# A nanobody against a bacterial peroxiredoxin

Target, a bacterial peroxiredoxin: MANSLGIFVTNPDNMQHIMGVTKAAKAKGIKVKVFFTWSGTKLTQDPAWSELVKLADDVSICADSYKKMGFNVEDVPEGLTTEKMATQAQHGDIIENYERYMTL

Starting nanobody (VHH): QVQLVESGGGLVQAGGSLRLSCAASGFTVSDWNMAWFRRAPGKEREFVAAILSVGGLIFYTDSVKGRFTISRDHAKNTVSLQMNSLRPEDTAVYYCATQKEGSEKKYWGQGTRVTVSA

Here is the predicted structure of the unmutated complex.
């Protein structure tokens, strides 16, 4: 898939970088997918979460990681649907179908 | 030249085990993201497992969790997939893939065939 970027978010420390990279990519017409896993799922509670979900083309989280971080999987993060409470297969989608990817 | 060569495929009975190996050249396996994909007869290629350069983080597709283990060997510059409790549904050509963080270029091996008989 041409002109696309996948972002794997694996820790809670980089929301400002995630937003910055996503804004820059979107300004250039680049399709952006963001997948949150492990402690990165804590960012569902970050003040910038809803802005990121609206900005990116696709956002999903690892449901198992979310549960392990102490959240209830029935409490779907703002802006997501139940289909976005996903599995690590989303990592495979980014690897195979996105031109570039990075881990933040 | 980046190259990936898979080996270790073969015929195995259901419930058996098989270990796939991916020999990498032209880069150090710990510095790049490494993944396994598979393509079953008549189906699209699907993700199996990955190990990232960042933190050595490991991912599996749900259908193989608890049965398959991905690992790296720095001395041999290889990535392996240990496949236990094999099922006929695991029958596929298995591909090793790699990409450096942030890079456009993806590299794929030629694949190794795994057949699991009932």
């Amino acid at each position: 898939m041409a002109n696309s970027l996948g972002i794997f978010v694996t820790n809670p420390d980089n929301m400002q970088h995630i937003m910055g990279v996503t804004k820059a990519a979107k300004a250039k017409g680049i399709k952006v997918k963001v997948f949150f896993t492990w402690s990165g799922t804590k960012l569902t509670q970050d003040p910038a979460w809803s802005e990121l979900v609206k900005l990116a083309d696709d956002v999903s989280i690892c449901a198992d990681s979310y549960k392990k971080m102490g959240f209830n999987v029935e409490d779907v993060p703002e802006g997501l649907t139940t289909e976005k409470m996903a599995t690590q297969a989303q990592h495979g989608d980014i690897i195979e179908n996105y031109e570039r990817y990075m881990t933040l | 030249q980046v190259q990936l060569v898979e080996s270790g495929g073969g015929l195995v009975q259901a419930g058996g085990s098989l270990r796939l190996s991916c020999a990498a050249s032209g880069f150090t396996v710990s510095d790049w993201n490494m993944a396994w994909f598979r393509r079953a007869p008549g189906k699209e290629r699907e993700f199996v497992a990955a190990i990232l350069s960042v933190g050595g983080l490991i991912f599996y597709t749900d259908s193989v969790k608890g049965r398959f283990t991905i690992s790296r060997d720095h001395a041999k510059n290889t990535v392996s997939l240990q496949m236990n409790s094999l099922r006929p549904e695991d029958t596929a050509v298995y591909y090793c893939a790699t990409q450096k963080e942030g890079s456009e270029k993806k590299y794929w091996g030629q694949g190794t065939r795994v057949t699991v008989s009932a």

The site on the target combined helix, strand and loop. The helical part included Q88, H91, G92, I95 and E96. The strands contributed F8 and the stretch from R100 to L104, while loops supplied T10, N11, W38, T87, Y98 and E99. Residues are numbered sequentially along each chain, without an antibody numbering scheme.

All structures here were modeled, so every effect on binding is a prediction and not a measurement. Each candidate carried one substitution in the nanobody and was compared with the template, the best design up to that point. The first template was the starting nanobody, which could not be placed on the target with confidence.

## CDR2 and the surface around target T10 and W38

The first candidate, I58L in CDR2, ranked worse than the template. Leucine is as large and nonpolar as isoleucine, but branches farther from the backbone. Neither design had a reliable pose, so no contact could account for the difference.

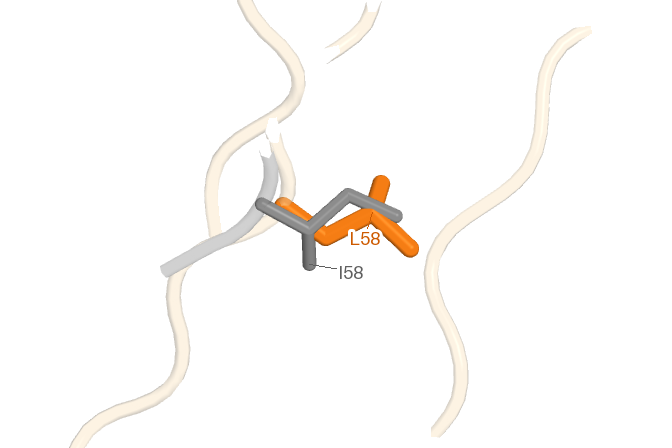
The I58L substitution, with the old side chain in gray and the new one in orange; target residues, blue in other close-ups, are too distant to be drawn. The close-ups each come from a single predicted structure, whose polar contacts are dashed; only those that persist from model to model count as bonds in the text.

G55R, also in CDR2, was computed to be strongly favorable and became the template. The nanobody now had a defined pose, in which R55 formed a hydrogen bond to target T10. Arginine offers hydrogen-bond donors at the end of a long side chain, suited to reaching a polar loop residue. Replacing glycine may also have made CDR2 less flexible.

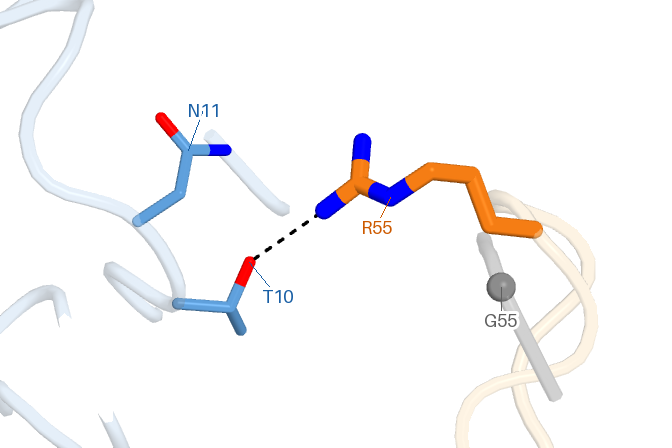
The G55R substitution with target T10 and N11.

With F59L in CDR2, the candidate ranked far lower. F59 had rested against target F8, T37, W38, Q88 and H91, and leucine kept all of these except T37. A flat ring probably fitted this largely aromatic surface better than a smaller, branched aliphatic group did.

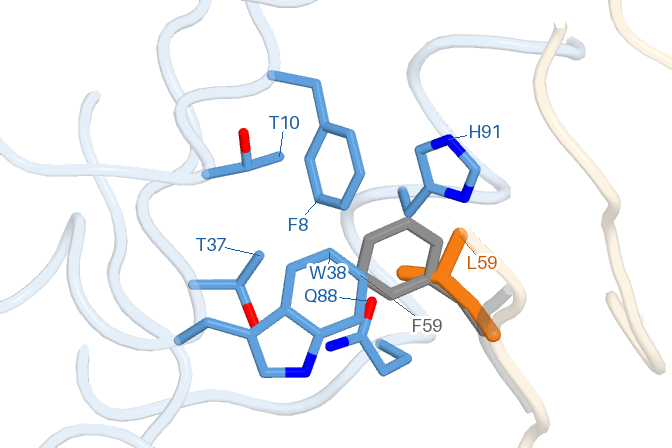
F59L among target F8, T10, T37, W38, Q88 and H91.

F59Y made the nanobody much less likely to bind, by the model. Tyrosine retained target T37, Q88 and H91 but lost F8 and W38, while nanobody L52 exchanged its contact with target F8 for one with H91. In this template, the added hydroxyl apparently could not be accommodated without disturbing the packing around F8.

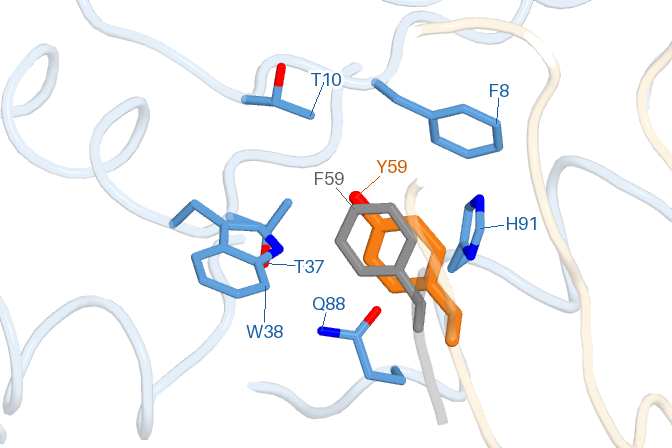
F59Y among target F8, T10, T37, W38, Q88 and H91.

The CDR2 substitution L57Y ranked worse. Leucine had lain against target T10 and W38; tyrosine met both and reached T103 as well. The wider reach brought no benefit, which suggested that the shape of the side chain mattered more here than its coverage.

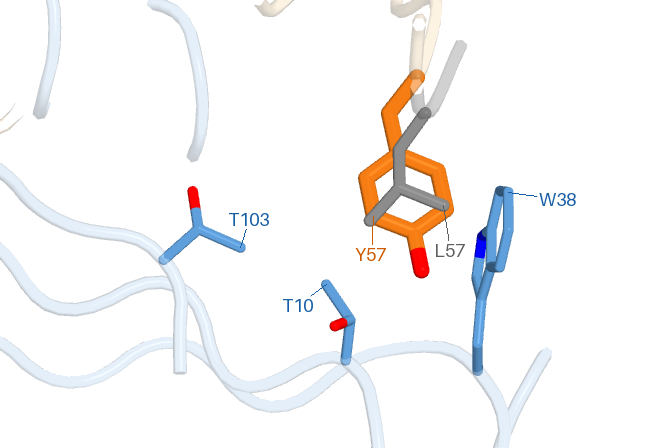
L57Y beside target T10, W38 and T103.

L52P, near the start of CDR2, was computed to be strongly unfavorable. L52 had contacted target F8 and T103, whereas the proline candidate had no dependable pose at all. Proline restricts the backbone and lacks an amide hydrogen, so it may have distorted the loop besides removing a hydrophobic contact.

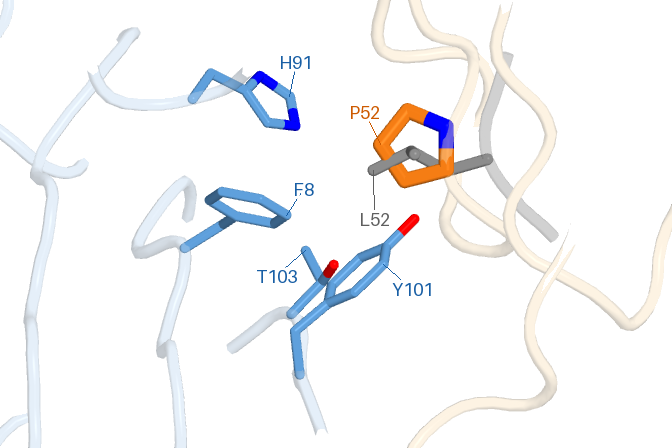
L52P with target F8, H91, Y101 and T103.

The candidate carrying I58T ranked lower. I58 had only grazed target W38, and threonine made no consistent contact. In CDR3, the backbones of nanobody Q99 and E101 gained hydrogen bonds to target Y101; E101 also settled against that ring but lost its hydrogen bond to target T103. These exchanges did not clearly explain the result. Since leucine had also fared worse, isoleucine may have served mainly to support the nanobody's own structure.

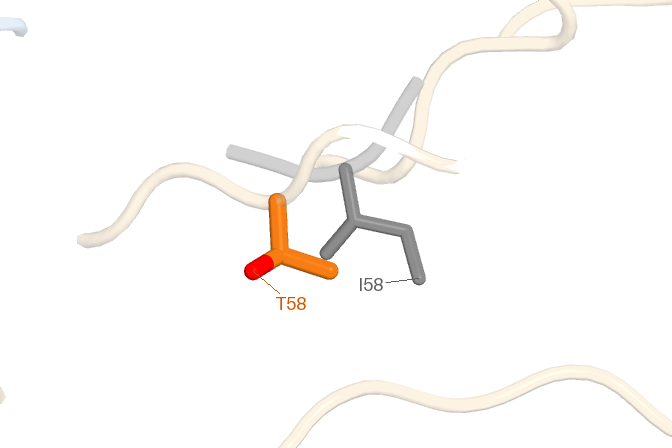
The I58T substitution, with no target residue near enough to be drawn.

## The face formed by target I95, Y101 and T103

A35Y in CDR1 left the ranking essentially unchanged and was not kept. Alanine had scarcely reached target I95, while tyrosine packed against it. Nanobody E101 gained contact with target Y101, and nanobody K106 with target I95. Meanwhile, nanobody N33 lost its packing against target Y101, and nanobody E104 no longer lay near the like charge of target E99. The gains and losses may have offset each other.

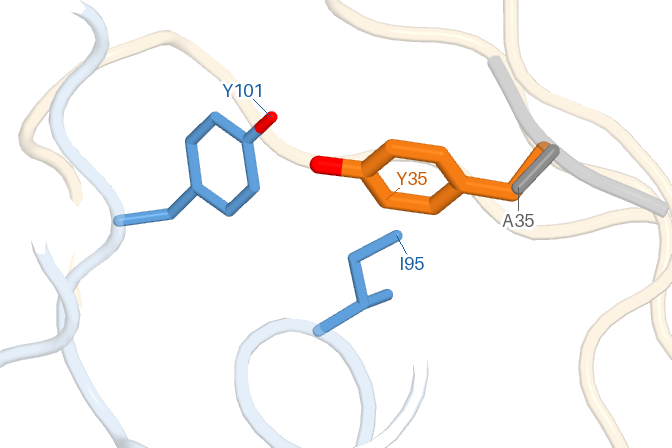
A35Y beside target I95 and Y101.

L52F in CDR2 ranked better and joined G55R in the template. Where leucine had touched target F8 and T103, phenylalanine met F8, I95 and Y101, and the nanobody's framework residue F47 gained contact with target H91. The larger ring plausibly bridged the hydrophobic surface between the target's strands and helix more fully.

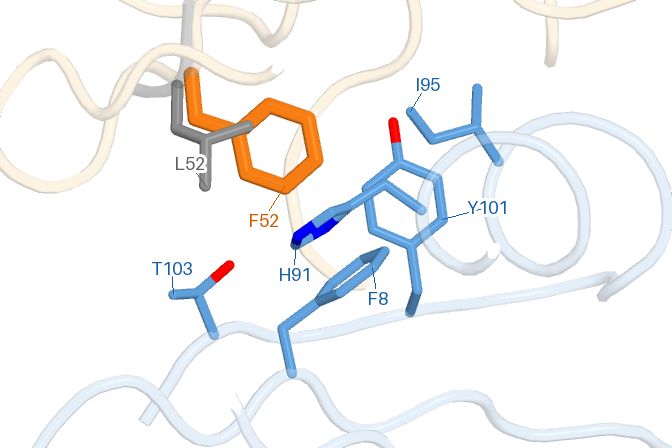
L52F among target F8, H91, I95, Y101 and T103.

By the model, the CDR2 candidate V54Y was less likely to bind. Tyrosine lay against target T103 just as valine had, but the hydrogen bond from nanobody R55 to target T10 disappeared. The bulky ring may have displaced its neighbor while finding no new partner of its own.

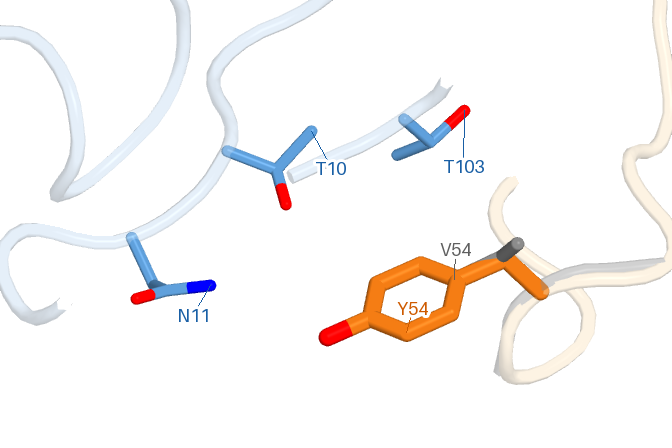
V54Y with target T10, N11 and T103.

## The charged edge and the patch around target Q88

E104D in CDR3 ranked higher and was carried forward. Both glutamate and aspartate formed a salt bridge with target R100, packed against E99 and R100, and sat close to the negative charge of E99. The contacts therefore did not explain the gain. One possibility is that the shorter side chain held the same salt bridge with less loss of conformational freedom.

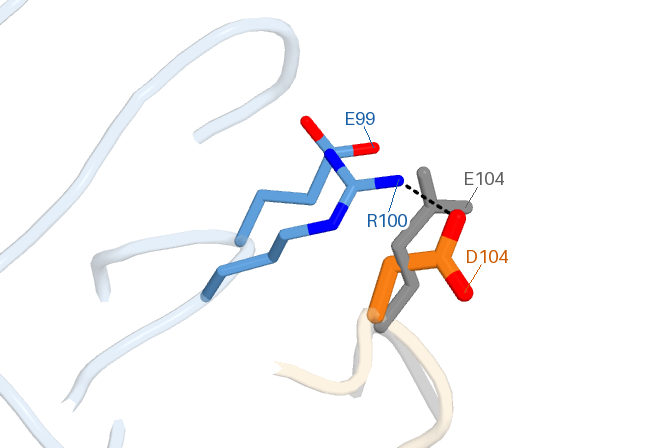
E104D beside target E99 and R100.

Back in CDR2, F59Q was computed to be about neutral, and the template stayed as it was. By this stage F59 contacted only target W38 and H91. Glutamine kept both and added packing and a hydrogen bond with target Q88, while nanobody F52 gained contact with H91. An aromatic ring no longer seemed necessary at position 59.

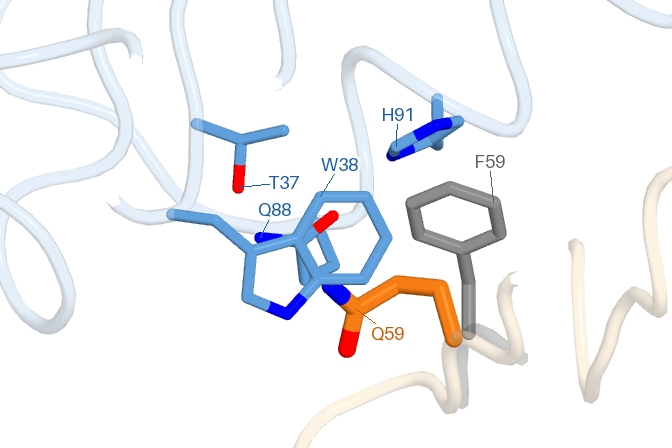
F59Q with target T37, W38, Q88 and H91.

F59Y, tried again on this template, ranked about level with it and was not adopted. Tyrosine preserved the contacts with target W38 and H91 and added Q88. The same substitution had been strongly unfavorable before L52F and E104D were introduced. A likely reading is that position 59 had become more tolerant once it no longer shared target F8 with position 52.

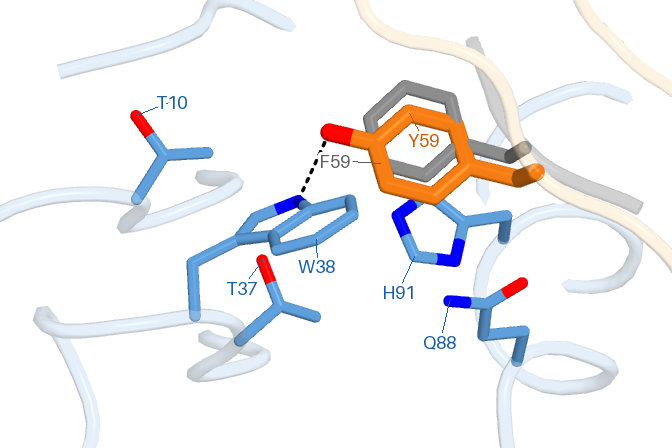
F59Y with target T10, T37, W38, Q88 and H91.

The CDR3 candidate K106L ranked far worse. K106 had formed hydrogen bonds to the backbone of target I95 and Y98 and had lain against E99; with leucine, the nanobody could no longer be placed reliably. Backbone carbonyls near the end of a helix are good partners for a lysine ammonium group. A leucine side chain cannot donate to them, so the substitution probably removed an important anchor.

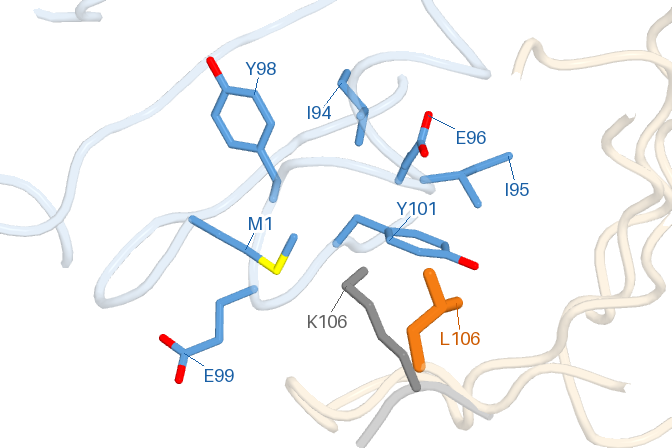
K106L, laid onto the earlier design's pose, with target residues including I94, I95, E96, Y98 and E99.

F59S in CDR2 was computed to be favorable and entered the template. Serine maintained contact with target W38 and H91 and formed a hydrogen bond to Q88. Nanobody F52 gained target H91 and lost target Y101. Glutamine had also bonded to Q88 and brought F52 against H91 without improving the ranking, so those contacts alone did not explain the gain. Serine may have supplied the bond with less bulk and flexibility.

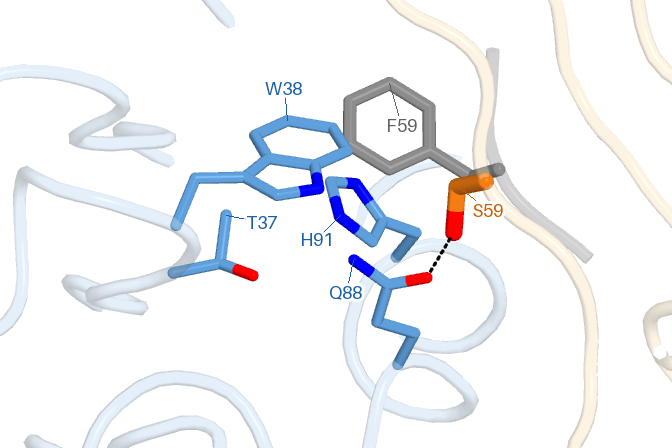
F59S with target T37, W38, Q88 and H91.

## Loop contacts at target W38 and along the R100 strand

L57I in CDR2 ranked lower than the template. Both isomers touched target T10 and W38, leaving no change in partners to explain the loss. Taken with L57Y, the result suggested a preference for leucine's particular shape over either a ring or a branch next to the backbone.

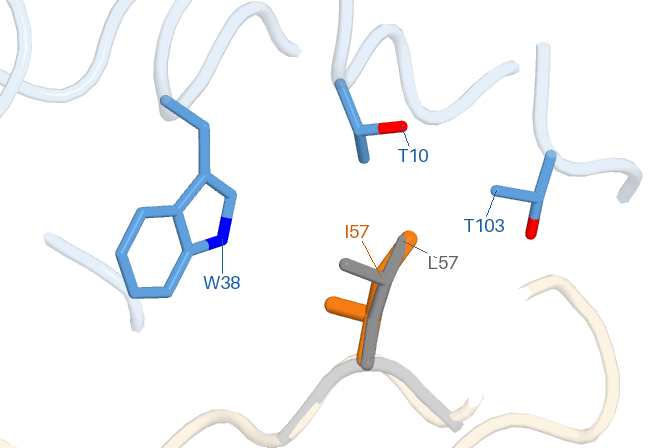
L57I beside target T10, W38 and T103.

With G102Q in CDR3, the nanobody was less likely to bind, by the model. The backbone hydrogen bonds from this position to target R100 and Y101 survived, and glutamine added packing against M102. Elsewhere, nanobody F47, A50 and F52 gained contacts with target Q88, H91 and T103, respectively. However, F52 lost target I95, and nanobody S59 and E101 lost their respective hydrogen bonds to target Q88 and T103. Making room for a side chain beside the strand may have shifted the whole interface at a net cost.

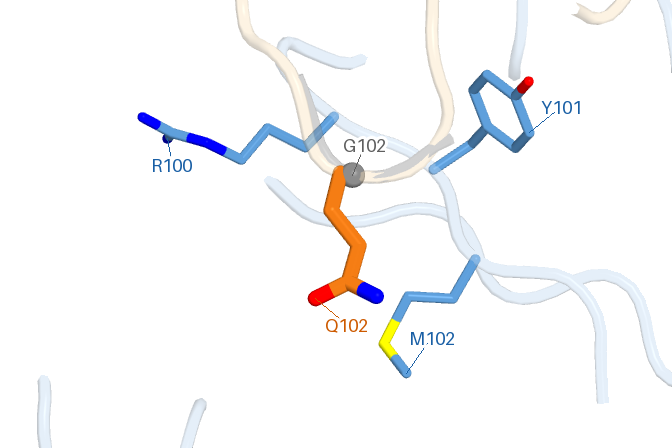
G102Q alongside target R100, Y101 and M102.

V54G in CDR2 was computed to be unfavorable. Valine's contact with target T103 vanished, and glycine found no lasting partner. Nanobody F52 and E101 also lost their packing against target I95 and T103, respectively, and nanobody R55 lost its hydrogen bond to target T10. That bond had now disappeared with both a larger and a smaller residue at position 54, suggesting that valine helped to position the arginine.

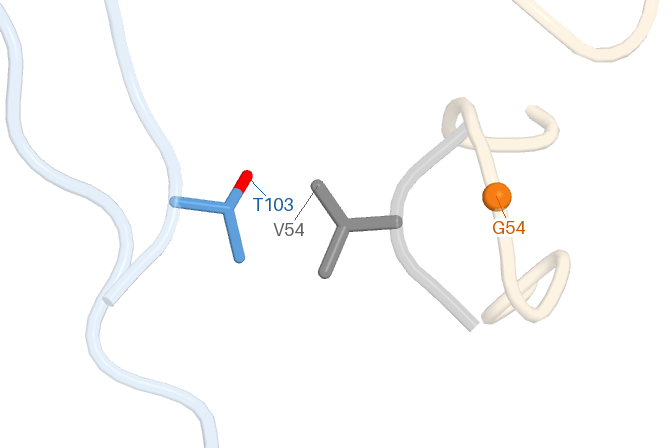
V54G beside target T103.

## The assembled interface

The best design overall carried L52F, G55R, F59S and E104D. It ranked far better than the starting nanobody, and its interface was predicted with confidence.

Final nanobody: QVQLVESGGGLVQAGGSLRLSCAASGFTVSDWNMAWFRRAPGKEREFVAAIFSVRGLISYTDSVKGRFTISRDHAKNTVSLQMNSLRPEDTAVYYCATQKEGSDKKYWGQGTRVTVSA

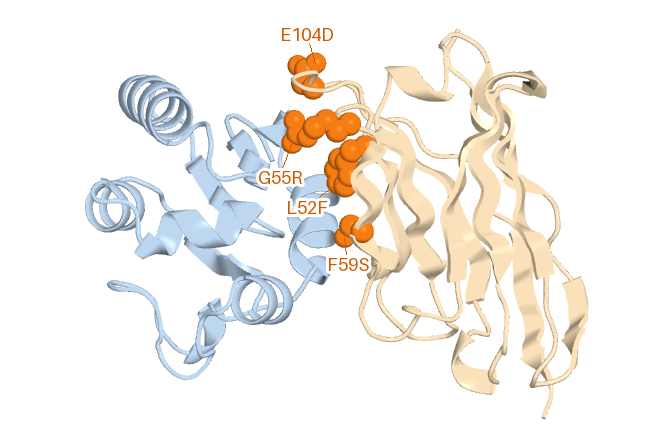
The whole final complex, with the target in pale blue, the nanobody in pale orange and the side chains that differ from the start as orange spheres.

In CDR2, the predictions favored an aromatic ring at position 52 against target F8, H91 and I95, and arginine at 55 to reach target T10. Between them they favored a compact valine at 54, with leucine at 57 against target W38 and isoleucine at 58. Once F52 and D104 were present, the preferred residue at 59 was a small, polar serine facing target Q88.

In CDR3, they favored glycine at 102, bonded through its backbone to the target strand, a short acidic side chain at 104 beside target R100, and lysine at 106 to engage the backbone of target I95 and Y98. Other modeled contacts were never tested by substitution. Nanobody F37 and F47 covered the target helix, nanobody R45 formed a salt bridge with target E96, and nanobody N33, Q99 and E101 lined the strand from target Y101 to T103.

The changes to avoid most, by the model, were proline at nanobody position 52, leucine in place of K106, and leucine or tyrosine at 59 while that position still touched target F8. Added bulk at 54, 57 or 102 was also unfavorable, as was removing the side chain at 54. Overall, the predictions favored side chains that fitted closely and preserved the surrounding hydrogen bonds over those that simply touched more of the target.